The target was an HTH hxlR-type domain-containing protein from Bacteroidota.

Target sequence: MKKDTNIDLQPFVKEETGEYNCPMTKVLRIIGGKWKLLILNAILLECPKRFGALKKKMPDITQATLTAQLRELERDGIILRTVYAESPPRVEYKLTELGLTLVPIIELLNQWGNTYCLHDKEGVL

Starting nanobody (VHH), numbered sequentially along the chain: QVQLVESGGGLVQAGGSLRLSCAASGFTFSDLLTAWYRQAPGKEREWVAAIYGIDDLIKYADSVKGRFTISRDNAKNTVYLQMNSLKPEDTAVYYCYVDFEEEYWGQGTQVTVSA

Predicted complex (target, then binder):
């Protein structure tokens, strides 16, 4: 018995390497690295958010690095950049509908981070 | 330290042209919202043109659309406002603006358009 009568769920690339058979590899490509989760967490806390406000939240990030990270997140459909033709003009970043599906995951990562910090402070680790 | 220095203002006859420049130090214009504003005597400062980011997304106020062109030269870290078909109503102090860590303004350059 076929569980799937529609095979269009695999439209992109079938790799013989098995790389696309590991969801975690895709996750790391989209939101991995030093900065992307920090950017998403900052946008989540105060959405929508300006470039300068993001940079202030991450004082060690360079302007060039923040730019590249935002461009990649936008390319991958996780954030949306909107330019409002107001007086003055305003540019803001916010999570897309796809990006919003990451919110529960980011919250769980924050919870785990807090748990780790508590274990470290109490000497459990 | 962030600094914006405008230049290129002056007196011009109606129908003439001027090109304003805004040179930046302490940051780079690329991927930032940069704009030109103007303030006529006795009026509030108003937005004129904006350029944003790597996409070169460009927007103009209706009063200048088709006559003014904003552009950016990343190698010189400079933003330009080419003003053509100038009218006496364009007489104002023109300010360069950037939305970076804070909102930064230049000191302004006077543009005067005689009838």
């Amino acid at each position: 018995m076929k569980k799937d009568t529609n095979i269009d769920l695999q439209p992109f690339v079938k790799e013989e390497t098995g790389e696309y058979n590991c969801p975690m590899t895709k996750v790391l490509r989209i939101i991995g690295g030093k900065w992307k989760l920090l950017i998403l967490n900052a946008i989540l806390l105060e959405c929508p958010k300006r470039f300068g406000a993001l940079k202030k939240k991450m004082p060690d990030i360079t302007q060039a690095t923040l730019t590249a990270q935002l461009r990649e997140l936008e390319r991958d459909g996780i954030i949306l950049r909107t330019v409002y033709a107001e007086s003055p003009p305003r540019v803001e970043y916010k999570l897309t509908e796809l990006g919003l599906t990451l919110v529960p995951i980011i919250e769980l990562l924050n919870q785990w981070g807090n748990t780790y910090c508590l274990h470290d402070k109490e000497g459990v680790l | 330290q962030v600094q914006l220095v405008e230049s290129g203002g002056g007196l011009v006859q109606a129908g003439g042209s001027l090109r304003l420049s805004c040179a930046a130090s302490g940051f780079t214009f690329s991927d930032l919202l940069t704009a030109w504003y103007r303030q006529a005597p006795g009026k509030e400062r108003e937005w004129v043109a904006a350029i944003y980011g790597i996409d070169d997304l460009i927007k103009y106020a209706d009063s200048v659309k088709g006559r003014f062109t904003i552009s950016r030269d990343n190698a010189k870290n400079t933003v330009y406002l080419q003003m053509n078909s100038l009218k006496p109503e364009d007489t104002a102090v023109y300010y360069c603006y950037v939305d970076f860590e804070e909102e930064y303004w230049g000191q302004g350059t006077q543009v005067t358009v005689s009838a």

All structures and binding outcomes described here were computed, not measured.

## Mutant 1

I54Y+D99Y+F100H was predicted to hold the target less well than its parent, the starting nanobody. The edits put aromatic rings into CDR2 and CDR3, but neither design could be placed reliably on the target, so no contacts explained the drop.

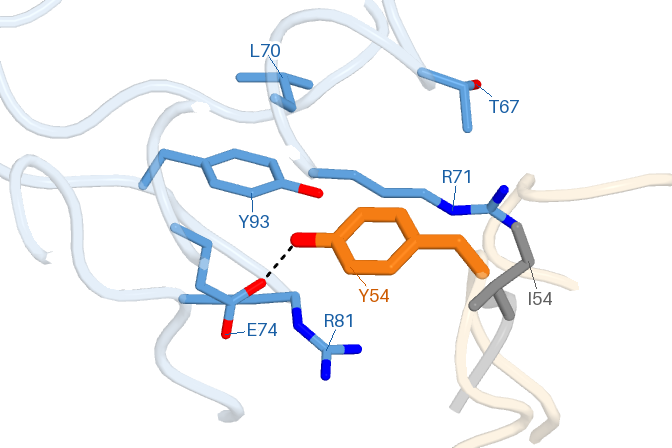
Close-up of I54Y near target Thr67, Leu70 and Arg71, with the old side chain gray, the new one orange and target residues blue. Each close-up shows one of several predicted models, with close polar atoms joined by dashes; only those that persist from model to model count as bonds in the text.

## Mutant 2

L33D+L57I showed a predicted loss of affinity relative to the parent. It added a negative charge to CDR1 and moved a side-chain branch in CDR2, yet the binding mode remained unresolved.

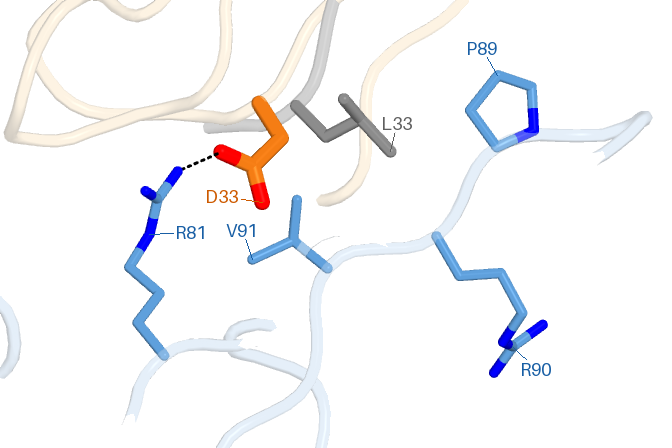
L33D near target Pro89, Arg90 and Val91.

## Mutant 3

L33D+Y52L+L57I improved predicted binding and became the parent. A defined pose emerged: binder Asp33 lay against target Arg90 and hydrogen-bonded to the Val91 backbone, binder Leu52 rested on Pro89 and Arg90, and binder Ile57 grazed Val83.

Only Y52L separated this mutant from the previous one, so it was decisive in this background. The smaller leucine probably fitted against the target's loop and strand more easily than tyrosine.

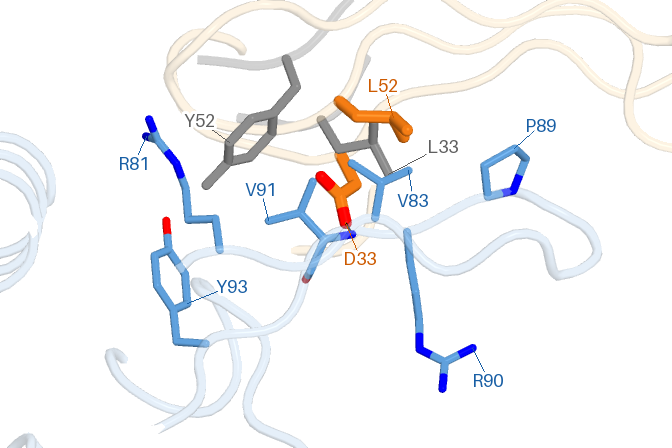
Y52L and L33D beside target Pro89, Arg90 and Val91.

## Mutant 4

L52I+F100L+E102D was predicted to be far worse at holding the target. In the parent, binder Leu52 met target Pro89 and Arg90, binder Phe100 leaned on Lys55 and Gln63, and binder Glu102 formed a salt bridge with Lys56. Although each edit was chemically conservative, together they left no reliable pose.

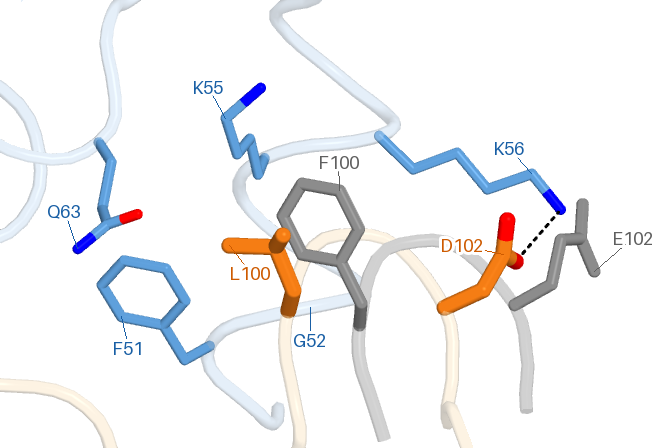
F100L and E102D near target Lys55, Lys56 and Gln63.

## Mutant 5

F27L+F100M+E102Q lost predicted affinity against the parent. Binder Leu27 gave up a faint contact with target Gln63, Met100 only brushed the target, and neutral Gln102 lost the salt bridge to Lys56. The salt bridge from binder Glu101 to target Lys55 and a hydrogen bond from binder Thr28 to Gln63 also vanished. Weaker pairing with the lysines plausibly contributed.

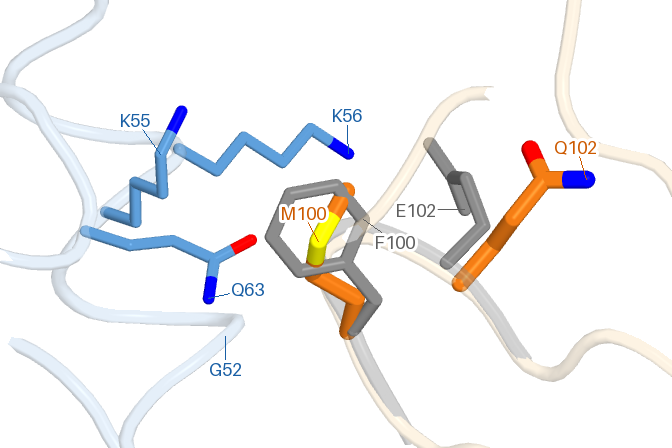
F100M and E102Q near target Lys55, Lys56 and Gln63.

## Mutant 6

I54Y did essentially nothing to predicted binding. Binder Ile54 in CDR2 sat against target Phe51, Thr67, Leu70 and Arg71. Tyrosine left Phe51, reached Arg81 and Tyr93, and hydrogen-bonded to Glu74, while binder Asp55 lost its salt bridge to Arg71. The gains and losses appeared to cancel.

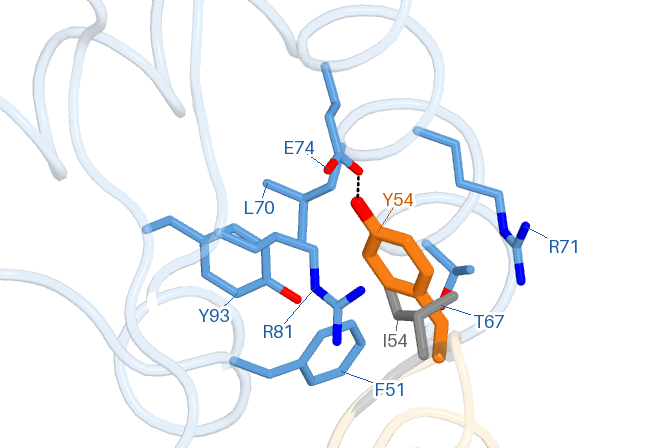
I54Y among target Phe51, Thr67, Arg71, Glu74 and Tyr93.

## Mutant 7

I54V left the binder no better or worse at holding the target in the prediction. The shorter valine only skimmed target Thr67, Arg71, Arg81 and Tyr93, and binder Asp55 again lost Arg71. With both larger and smaller residues tolerated, a snug fit here seemed unnecessary.

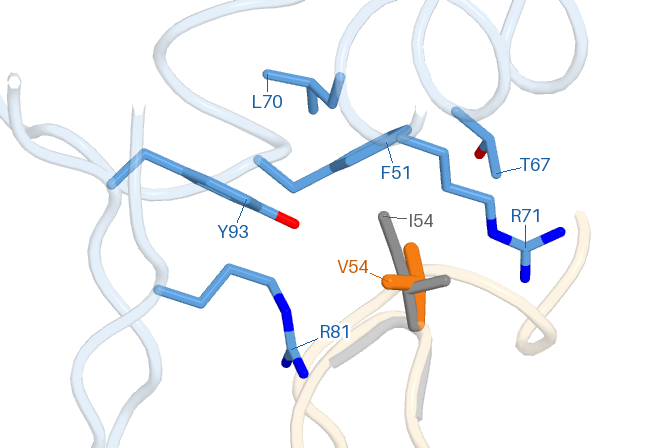
I54V near target Thr67, Arg71, Arg81 and Tyr93.

## Mutant 8

F100Y showed no real change in predicted affinity. The CDR3 ring still rested against target Lys55 and Gln63, and the added hydroxyl found no partner on the target.

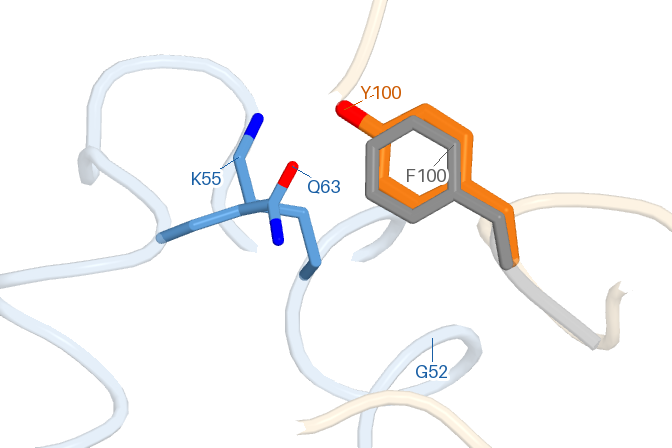
F100Y beside target Gly52, Lys55 and Gln63.

## Mutant 9

D33L+L52F reduced predicted binding, and the pose became uncertain. Leucine at binder position 33 could not make aspartate's hydrogen bond to the target Val91 backbone, while Phe52 added bulk where leucine had met Pro89 and Arg90. Either edit could have been responsible.

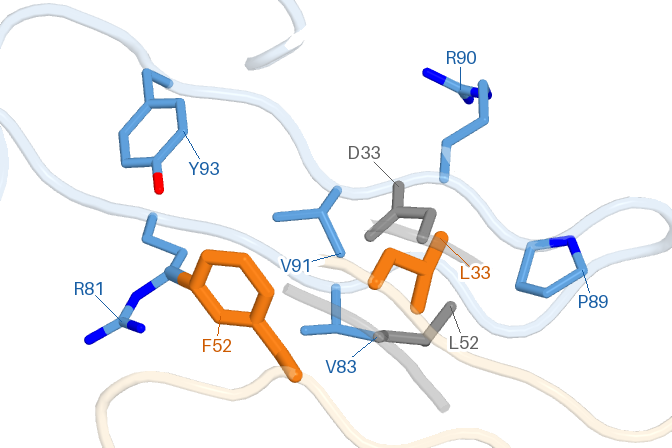
L52F and D33L near target Pro89, Arg90 and Val91.

## Mutant 10

D99Y was predicted to hold the target better and became the parent. Binder Asp99 in CDR3 had formed a salt bridge with target Arg50. Tyrosine kept contact with Arg50 and spread across Gly52 and Ala53, whose small size can let a ring lie close.

Arg50 now paired with binder Asp33 and hydrogen-bonded to binder Tyr97. Binder Ala50 also gained contact with target Pro89, though binder Tyr37 left Pro88. The benefit probably came from covering more surface while Arg50 kept an acidic partner. This edit had also appeared in mutant 1, a reminder that context matters.

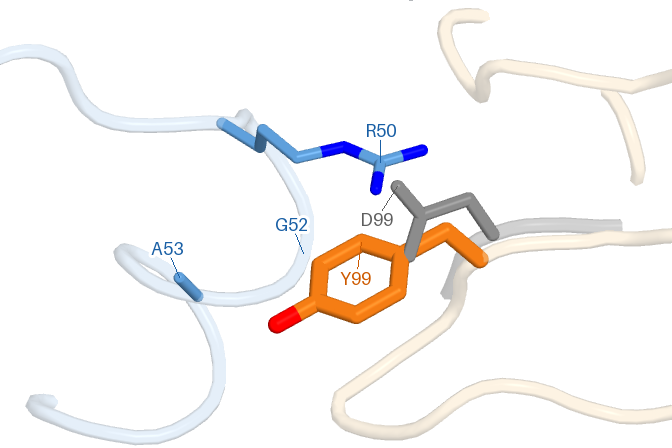
D99Y beside target Arg50, Gly52 and Ala53.

## Mutant 11

T28Y+G53E+Y97V had about the same predicted affinity as the parent, in a shifted pose. Binder Tyr28 traded a side-chain hydrogen bond to target Gln63 for packing. Binder Glu53, replacing a glycine that hardly reached Val91, formed a salt bridge with Arg81 and a hydrogen bond with Tyr93. However, binder Val97 lost Arg50 and Pro88, and binder Ile54 stopped packing against Thr67 and Arg71, which may have offset those gains.

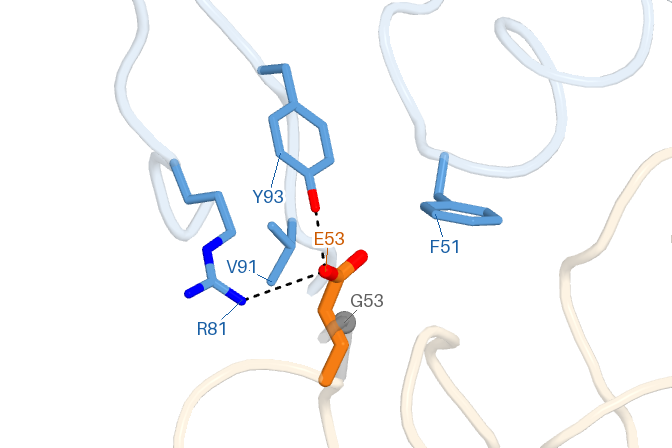
G53E near target Arg81, Val91 and Tyr93.

## Mutant 12

S30K+T34A improved predicted binding and was carried forward as the parent. Binder Lys30 kept serine's backbone hydrogen bond to target Gln63, and position 34 had no steady contact before or after. Elsewhere, binder Ile54 gained a backbone hydrogen bond to Arg81, while binder Thr28 lost its side-chain bond to Gln63 and binder Asp55 its packing against Arg81. These changes did not clearly explain the gain, which may have reflected an indirect effect on CDR1.

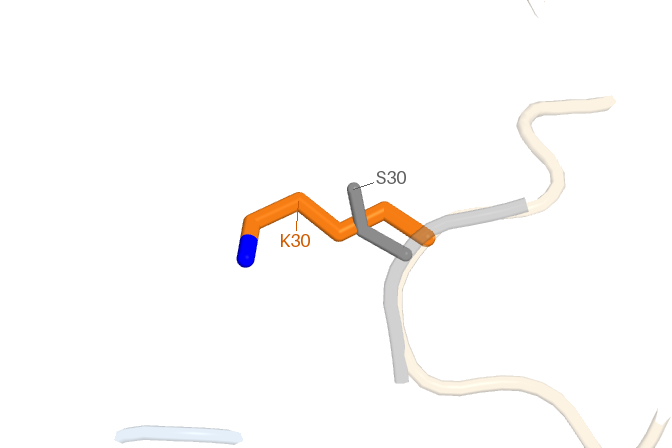
S30K, with no target residue close enough to be drawn.

## Mutant 13

I54Y+F100H was predicted to hold the target about as well as the parent. Binder Tyr54 again exchanged target Phe51 for contacts including Glu74 and Tyr93. Binder Phe100 had only grazed Lys55 and Gln63 in this parent, so histidine, which brushed Gln63 alone, had little to lose. Binder Glu102 regained Lys56, while binder Asp31 lost Phe51.

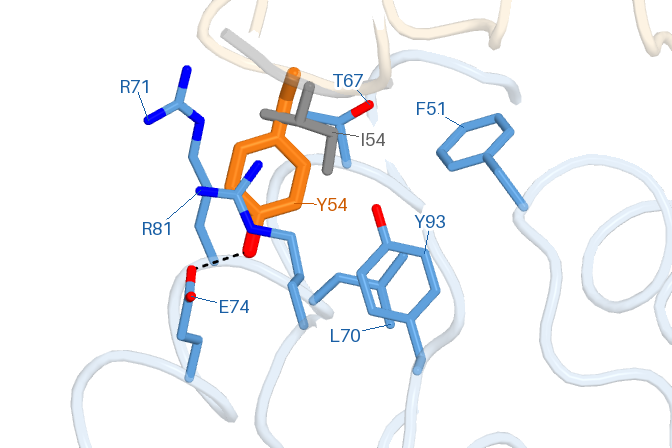
I54Y among target Thr67, Arg71, Glu74 and Tyr93.

## Mutant 14

L52F+I54Y+Y99D showed a large loss of predicted affinity. Binder Phe52 extended to target Val83 and Val91, and Tyr54 again bonded to Glu74. Binder Asp99 recovered its salt bridge with Arg50 but gave up tyrosine's contacts with Pro48, Gly52 and Ala53, and binder Asp33 lost Arg50. Binder Asp31 left Phe51 and Thr67 for Arg71. Given mutant 10, Y99D was a likely contributor, although it was not isolated.

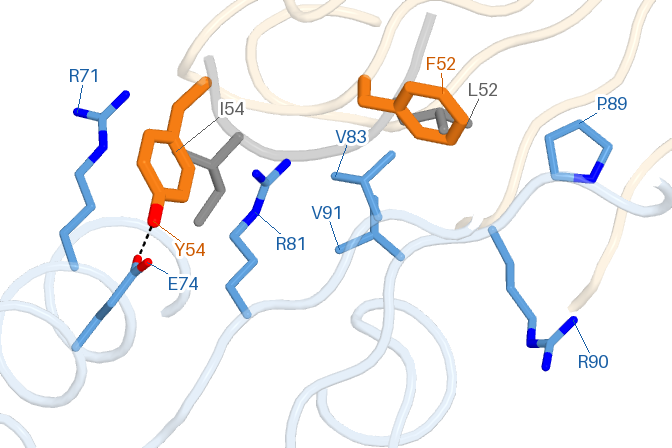
I54Y and L52F near target Glu74, Val83, Pro89 and Val91.

## Mutant 15

L52W+D55E sharply reduced predicted binding, leaving no dependable pose. Tryptophan may have been too bulky for binder Leu52's place against target Pro89 and Arg90. The longer glutamate kept binder Asp55's charge but may have misaligned its salt bridges with Arg71 and Arg81.

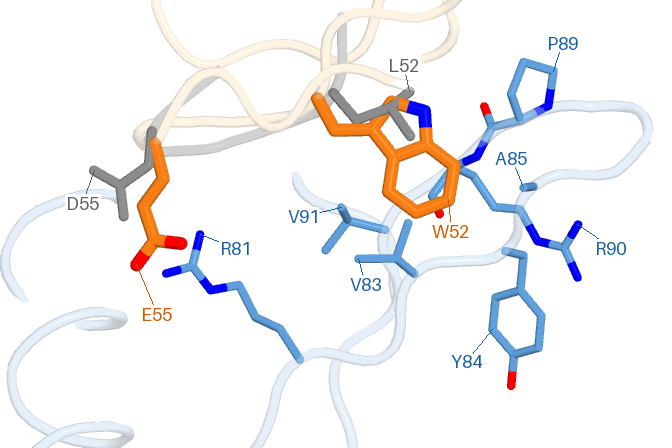
L52W and D55E laid onto the parent's pose, near target Arg81, Pro89 and Arg90.

## Mutant 16

L32R+I54L+E101I was predicted to hold the target far less well, and it could not be placed reliably. Binder Leu32 and Ile54 had both touched target Phe51, and binder Glu101 had lain against Lys56. Adding an arginine and removing an acid probably suited this basic surface poorly, though no edit could be singled out.

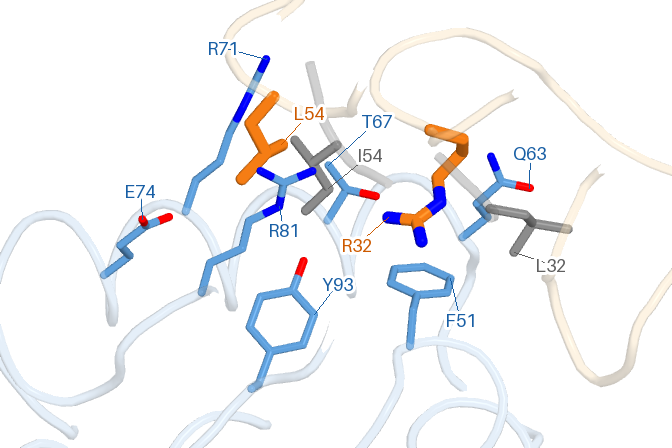
I54L and L32R near target Phe51, Thr67 and Arg71.

## Mutant 17

F29V+I54Y+Y99D lost much of the parent's predicted affinity. Binder position 29 had no steady target contact either way, and Tyr54 made its familiar bond to target Glu74. As in mutant 14, binder Asp99 abandoned Pro48, Gly52 and Ala53, and binder Asp33 lost Arg50. Since I54Y alone had been neutral in an earlier parent, suspicion again fell on Y99D, although F29V might also have disturbed CDR1.

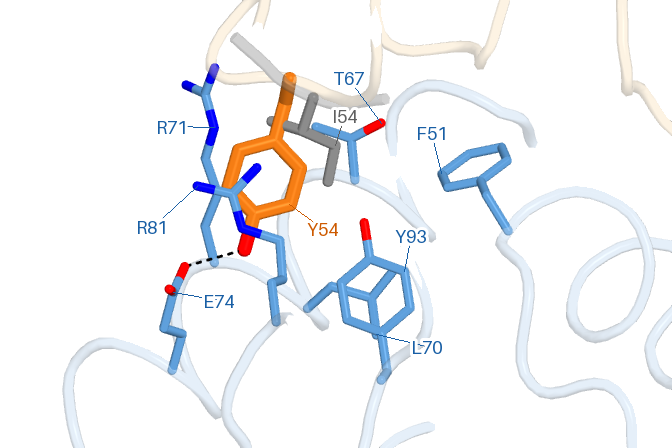
I54Y near target Leu70, Arg71, Glu74 and Tyr93.

## Mutant 18

K59Y+Y97F greatly reduced predicted binding. Binder Tyr59 kept lysine's contacts with target Val83 and Ala85 and added Pro89. Binder Phe97, lacking a hydroxyl, lost the hydrogen bond to Arg50 and also left Pro88. In the binder's framework, Tyr37 lost target Ser87 and Pro89, and Trp47 lost Ala85. The grip on this loop seemed to loosen, but Y97F could not be blamed alone, particularly as mutant 11 had lost Tyr97 without a net penalty.

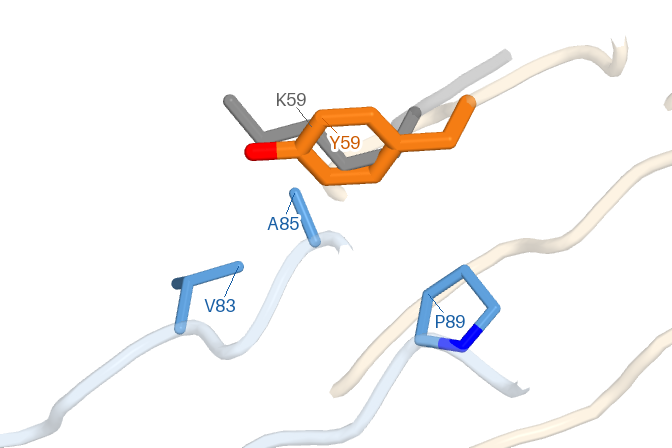
K59Y beside target Val83, Ala85 and Pro89.

## The final design

The best design was mutant 12, carrying S30K+L33D+T34A+Y52L+L57I+D99Y. It was predicted to bind far better than the starting nanobody, with a confidently modelled interface.

Final sequence: QVQLVESGGGLVQAGGSLRLSCAASGFTFKDLDAAWYRQAPGKEREWVAAILGIDDIIKYADSVKGRFTISRDNAKNTVYLQMNSLKPEDTAVYYCYVYFEEEYWGQGTQVTVSA

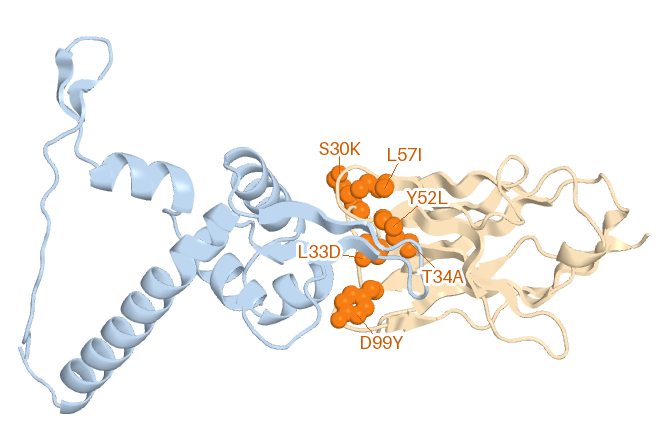
The final complex, with the target pale blue, the binder pale orange and side chains that differ from the start as orange spheres.

The predictions favored a binder organized around target Arg50 and the stretch from Val83 to Val91. Tyrosine at binder position 99 covered Pro48, Arg50, Gly52 and Ala53, while aspartate at 33 paired with Arg50 and bonded to the Val91 backbone. A medium-sized aliphatic residue, Leu52, fitted against Pro89 and Arg90. The binder's aromatic Tyr37, Trp47 and Tyr97 held the target loop, with Ile57 and Lys59 alongside at Val83.

Around this core, the binder's acidic Asp55 met target Arg71 and Arg81, its Asp31 and Leu32 contacted Phe51, and its CDR1 backbone bonded to Gln63. Binder position 54 tolerated isoleucine, valine or tyrosine, and position 100 accepted phenylalanine, tyrosine or histidine.

The predictions argued against aspartate at 99 once the pose was established. More tentatively, because those edits came in combinations, they disfavored aromatic bulk at 52 and the removal of acids at 33, 101 or 102, which faced the target's arginines and lysines.